The binder covers a surface built mostly of β-strands on a cupredoxin domain-containing protein from Streptomyces. Exposed prolines, leucines and a methionine offer nonpolar patches there, interspersed with acidic side chains and an arginine.

Target sequence: MPDVSMANHAFAPAELPVLAGETVTWTNDEDGEPHTVTSDTGLWDSGVIEAGASFSRMFSAPGMFRYHCGIHPEMTGAILVT

Starting minibinder, 76 residues: QLTLTAELLSDGSIKITDPEGESITRKVDKDGNFQVESNRPARGKIERVSEDELRMTITYTVRGETRTRTALLRLQ

All structures and binding effects described here are computed predictions, not laboratory measurements.

## Trial 1: I24D/Y60F

What does I24D/Y60F do to the starting design? The modelled interaction gets much weaker, and the pair is dropped. Binder Ile24 lay against target Glu15 and Met64, while binder Tyr60 touched target Pro13 and Leu16 and hydrogen-bonded to the Asp3 backbone. Losing nonpolar bulk or the hydroxyl could matter, but the variant cannot be placed reliably.

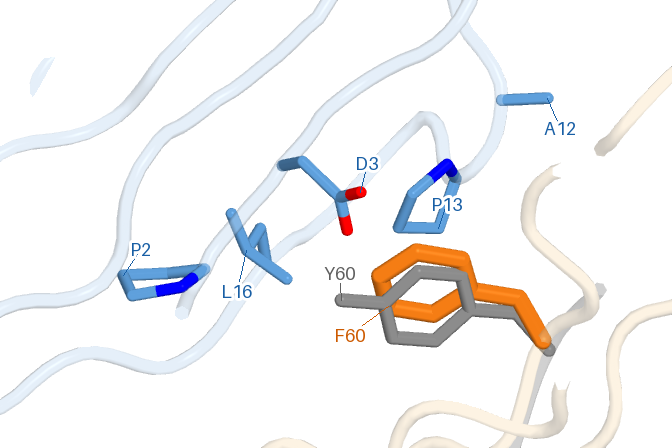
Y60F overlaid on the earlier pose near target Asp3, Pro13 and Leu16, with the old side chain gray, the new orange and target residues blue. In every panel, a dashed line is a polar contact in that particular model; the description keeps to bonds found in a majority of the models.

## Trial 2: R26M/N39T

How does R26M/N39T fare? It is computed to be favorable and becomes the best design so far. Binder Met26 gives up the arginine's salt bridge to target Glu15, and binder Thr39, like the asparagine, only grazes the region around target Asn8. These contacts do not explain the gain.

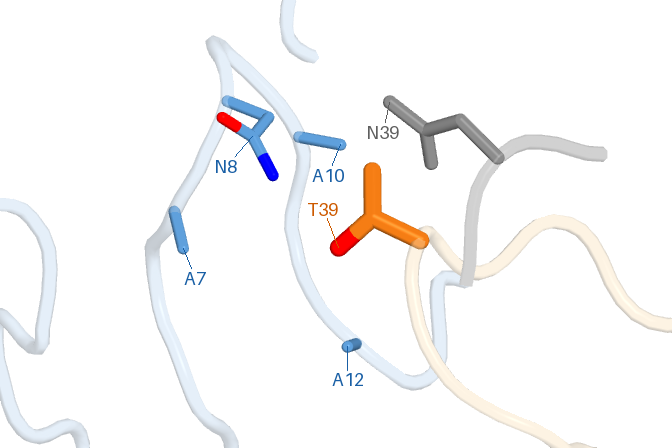
N39T near target Asn8 and Ala10, with the old binder overlaid on the new pose.

## Trial 3: M26Y/V36K

What follows from adding M26Y/V36K? The modelled interaction gets stronger, and both mutations carry forward. Where the old side chains made little contact, binder Tyr26 hydrogen-bonds to target Glu15 and binder Lys36 forms a salt bridge with it. Either partner for this carboxylate could account for the gain.

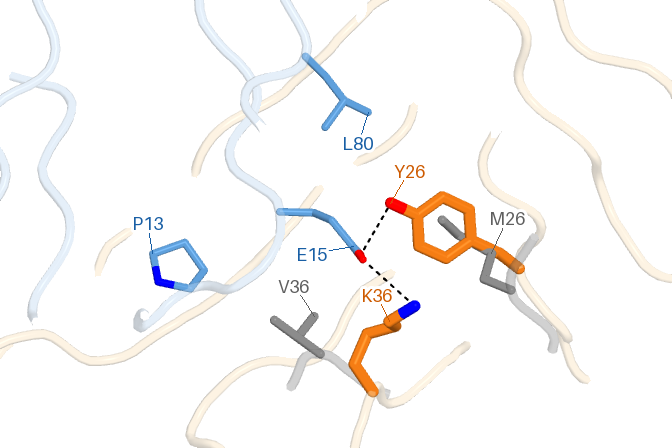
M26Y/V36K with target Pro13, Glu15 and Leu80.

## Trial 4: I24E

How does I24E compare? The mutation is computed to be favorable and joins the best design so far. Binder Glu24 still rests on target Met64 and adds a salt bridge to target Arg66, which apparently outweighs repulsion from target Glu15. Glutamate reaches farther than the aspartate of trial 1, though Y60F clouds that comparison. Elsewhere, binder Thr39 and Arg40 gain hydrogen bonds to the backbones of target Asn8 and Ser5, respectively.

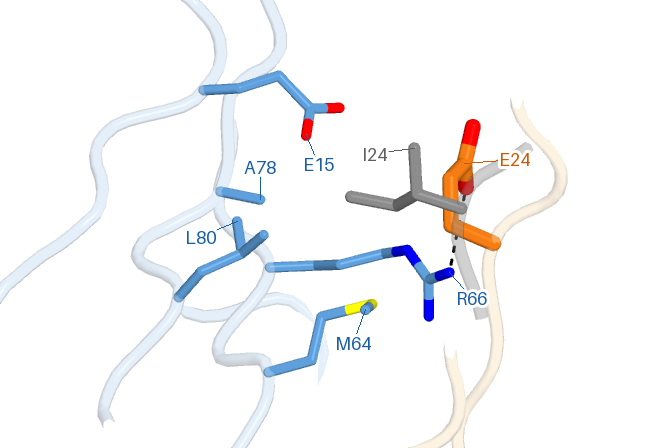
I24E with target Glu15, Met64 and Arg66.

## Trial 5: R40L/R67K

What happens with R40L/R67K? The modelled interaction becomes far weaker, so neither is kept. Binder Arg40 hydrogen-bonded to target Ser5 and lay across Ala7, Asn8, Ala10 and Ala12; leucine reaches only Ala12. Binder Lys67 preserves the salt bridge to target Asp3, making position 40 the likelier cause.

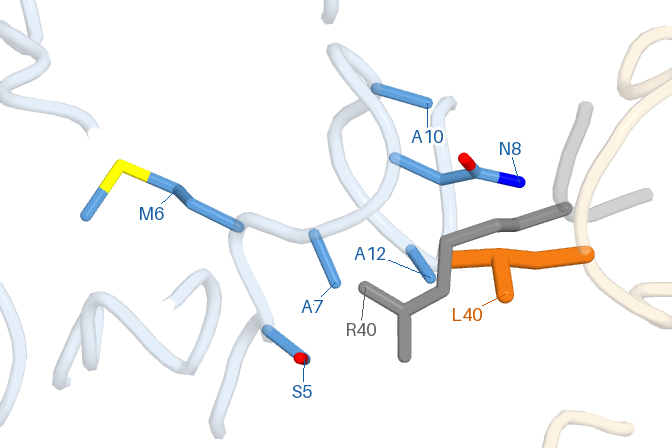
R40L with target Ser5, Ala7, Asn8 and Ala12.

## Trial 6: R40A

And R40A on its own? It is computed to be unfavorable and is set aside. Alanine also retains only target Ala12, while binder Thr39 loses its hold on target Asn8 and binder Lys36 loses its salt bridge. The long, polar arginine appears to anchor its loop.

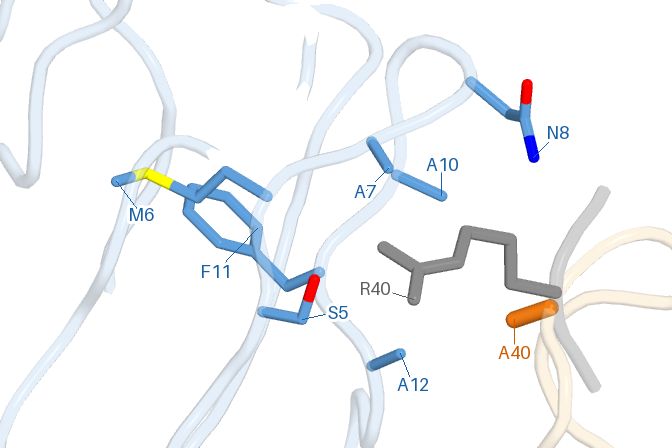
R40A with target Ser5, Asn8, Ala10 and Ala12.

## Trial 7: K36T

What is the effect of K36T? The modelled interaction is essentially unchanged, and binder Lys36 stays. Threonine gives up the salt bridge to target Glu15, so that bridge seems dispensable, perhaps because binder Tyr26 already engages the carboxylate.

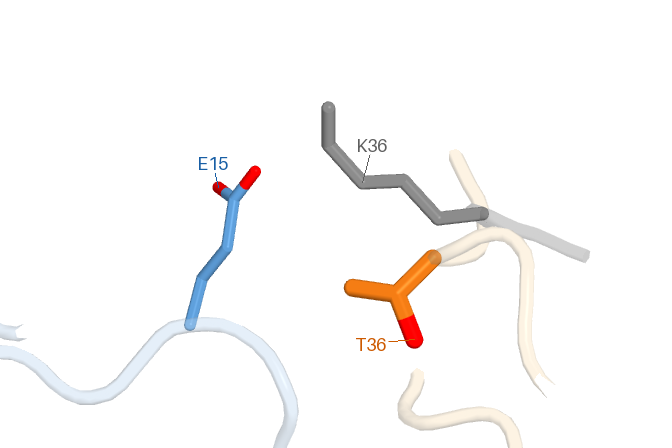
K36T with target Glu15.

## Trial 8: Y60F/R69Y

Where does Y60F/R69Y lead? The pair is computed to be strongly unfavorable and is discarded. Binder Arg69 lay along target Pro2, Leu16 and Pro17, hydrogen-bonding to the Pro17 backbone and pairing with target Glu22. Tyrosine lacks the charge for that pairing. The binder takes another pose, with both new rings against target His68, and either mutation may be responsible.

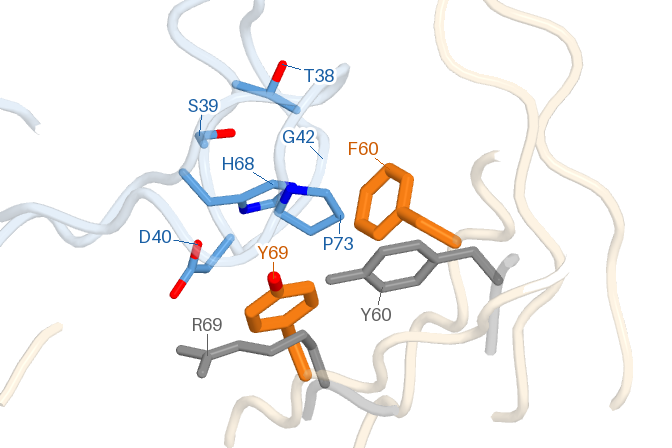
Y60F/R69Y near target Thr38, Asp40 and His68, with the old binder overlaid on the new pose.

## Trial 9: Y26H/A71T

How does the design respond to Y26H/A71T? Its modelled interaction gets much weaker, and both are rejected. Histidine may be too short to reproduce the hydrogen bond from binder Tyr26 to target Glu15, while threonine adds bulk where binder Ala71 skimmed target Pro17 and Thr82. With no dependable pose, both ideas remain tentative.

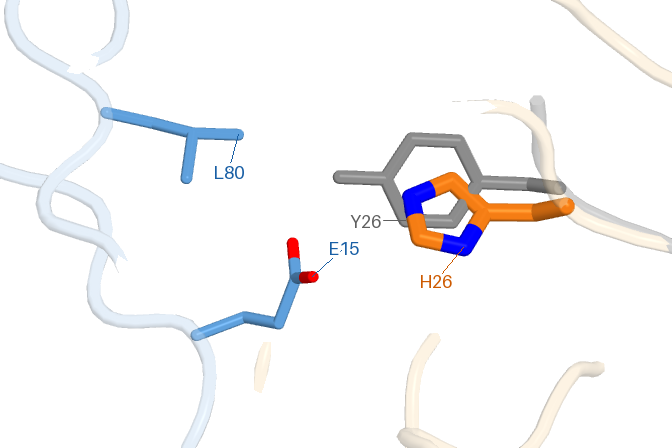
Y26H overlaid on the earlier pose near target Glu15 and Leu80.

## Trial 10: V28I/I58L

What comes of V28I/I58L? These mutations are computed to be highly unfavorable and go no further. Binder position 28 has no lasting target contact either way, and binder Leu58 meets target Pro13 and Pro17 as isoleucine did. Local contacts leave the result unexplained, although binder Thr39 and Arg40 lose some of theirs.

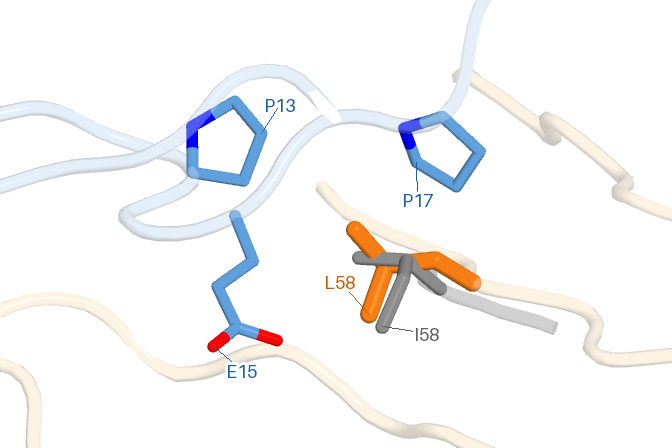
I58L with target Pro13, Glu15 and Pro17.

## Trial 11: Y60H/R67S

What about Y60H/R67S? A far weaker modelled interaction results, leaving the best design so far unchanged. Binder position 60 leaves target Pro13 and Leu16, and binder Ser67 sits by target His68 and Pro73 in a different pose. A more polar ring and the missing salt bridge to target Asp3 may both contribute.

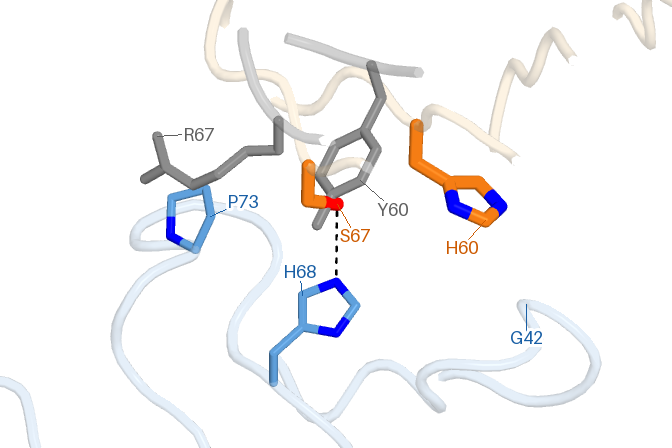
Y60H/R67S near target Gly42, His68 and Pro73, with the old binder overlaid on the new pose.

## Trial 12: D18F

How does D18F turn out? It is computed to be very unfavorable, so binder Asp18 remains. Phenylalanine still touches target Gly63 and Met64 and adds Leu80, but cannot make the aspartate's hydrogen bond to the Met64 backbone. Contacts shift elsewhere too, suggesting that this bond helps align the binder.

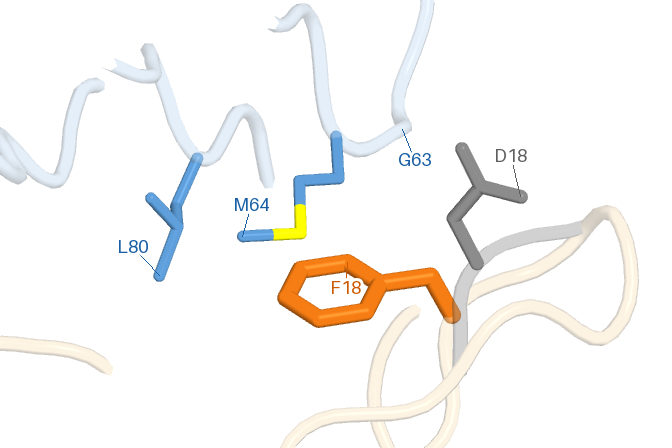
D18F with target Gly63, Met64 and Leu80.

## Trial 13: T39N

What does the reversal T39N do? The modelled interaction gets much weaker, and binder Thr39 is retained. Threonine hydrogen-bonded to the backbone of target Asn8, whereas asparagine bonds to that of target Ala14 and Glu15, and binder Arg40 lets go of target Ser5. In this setting, the β-branched threonine probably holds the loop in place for its neighbor.

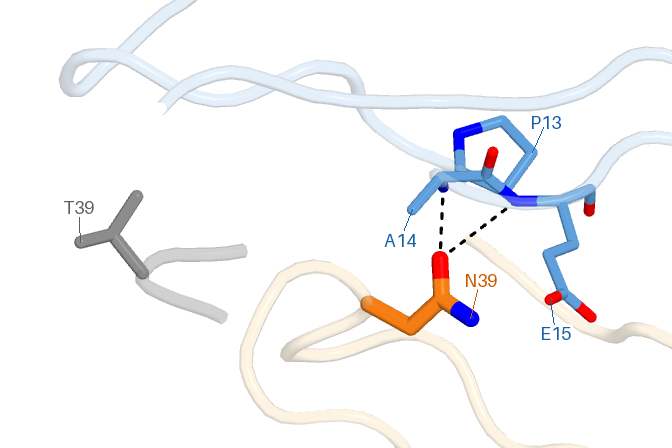
T39N near target Ala14 and Glu15, with the old binder overlaid on the new pose.

## Trial 14: R63K/R69L

How does R63K/R69L perform? The pair is computed to be strongly unfavorable and is not adopted. Binder Arg63 formed salt bridges with target Asp3 and Asp29, and lysine keeps its charge, but binder Leu69 cannot pair with target Glu22. No trustworthy pose emerges, so the cause is uncertain.

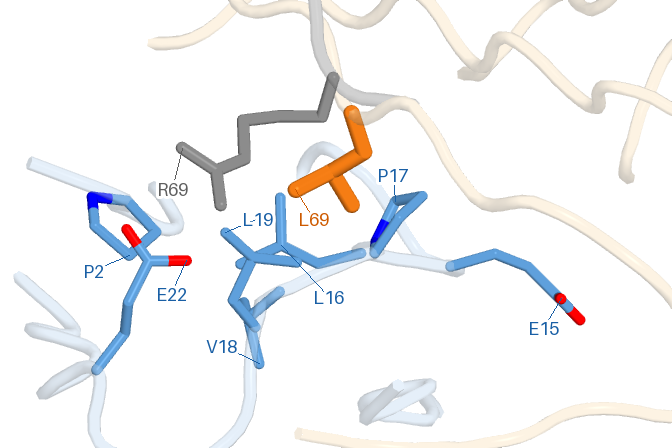
R69L overlaid on the earlier pose near target Pro2, Pro17 and Glu22.

## Trial 15: L4A

What changes with L4A? The modelled interaction is much weaker, so binder Leu4 stays. Leucine nestled against target Gly63, Leu80 and Thr82, while alanine hardly reaches the latter two. Binder Ile16 also loses target Met64, suggesting that the leucine's bulk supports neighboring nonpolar contacts.

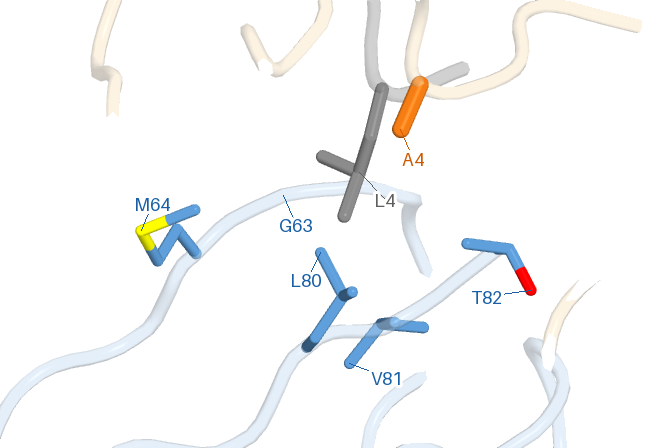
L4A with target Gly63, Leu80 and Thr82.

## Trial 16: R63Y/R67L

What results from R63Y/R67L? It is computed to be highly unfavorable and is left out. Both binder arginines paired with target Asp3, and Arg63 also with target Asp29. Their neutral replacements lie near target His68, Ile71 and Pro73 in another pose, plausibly because the attraction to the acidic patch is gone.

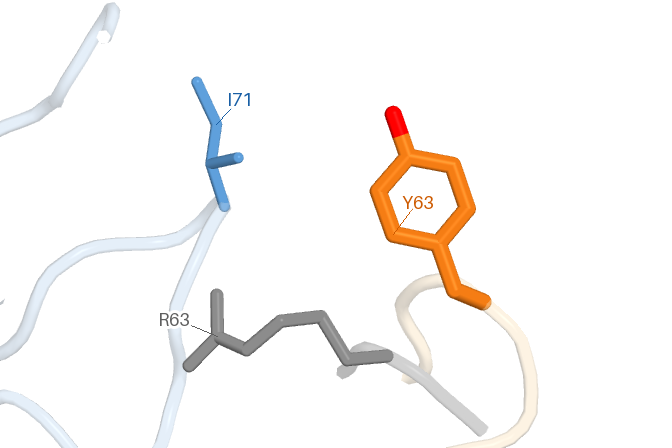
R63Y near target Ile71, with the old binder overlaid on the new pose.

## What this target wants

The best design overall carries I24E/R26Y/V36K/N39T, accumulated in trials 2, 3 and 4. Its modelled interaction is far stronger than that of the starting design, and its interface is predicted with confidence.

Final sequence: QLTLTAELLSDGSIKITDPEGESETYKVDKDGNFQKESTRPARGKIERVSEDELRMTITYTVRGETRTRTALLRLQ

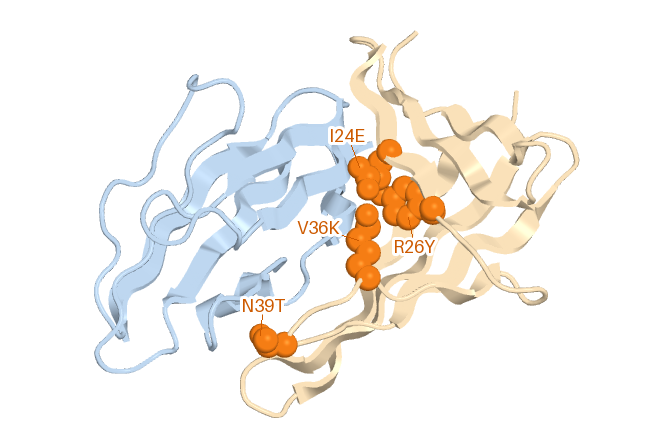
The final complex, with the target pale blue, the binder pale orange and the side chains that differ from the start as orange spheres.

The predictions favor binder arginines at 63 and 67 facing target Asp3 and Asp29, and at 69 facing target Glu22. They also favor binder Ile58 and Tyr60 over target Pro13, Leu16 and Pro17, and binder Tyr26 as a hydrogen-bond donor to target Glu15. All these preferences rest on paired mutations.

Single mutations give firmer support to binder Thr39 and Arg40 against target Asn8 and Ser5, a bulky nonpolar binder Leu4 beside target Leu80, binder Asp18 bonding to the target Met64 backbone, and binder Glu24 reaching target Arg66. Binder position 36 accepts either lysine or threonine.

The predictions argue against shortening the side chains at binder positions 4 and 40, removing positive charge opposite the target's aspartates, or trading a hydrogen bond to the target backbone for extra nonpolar bulk.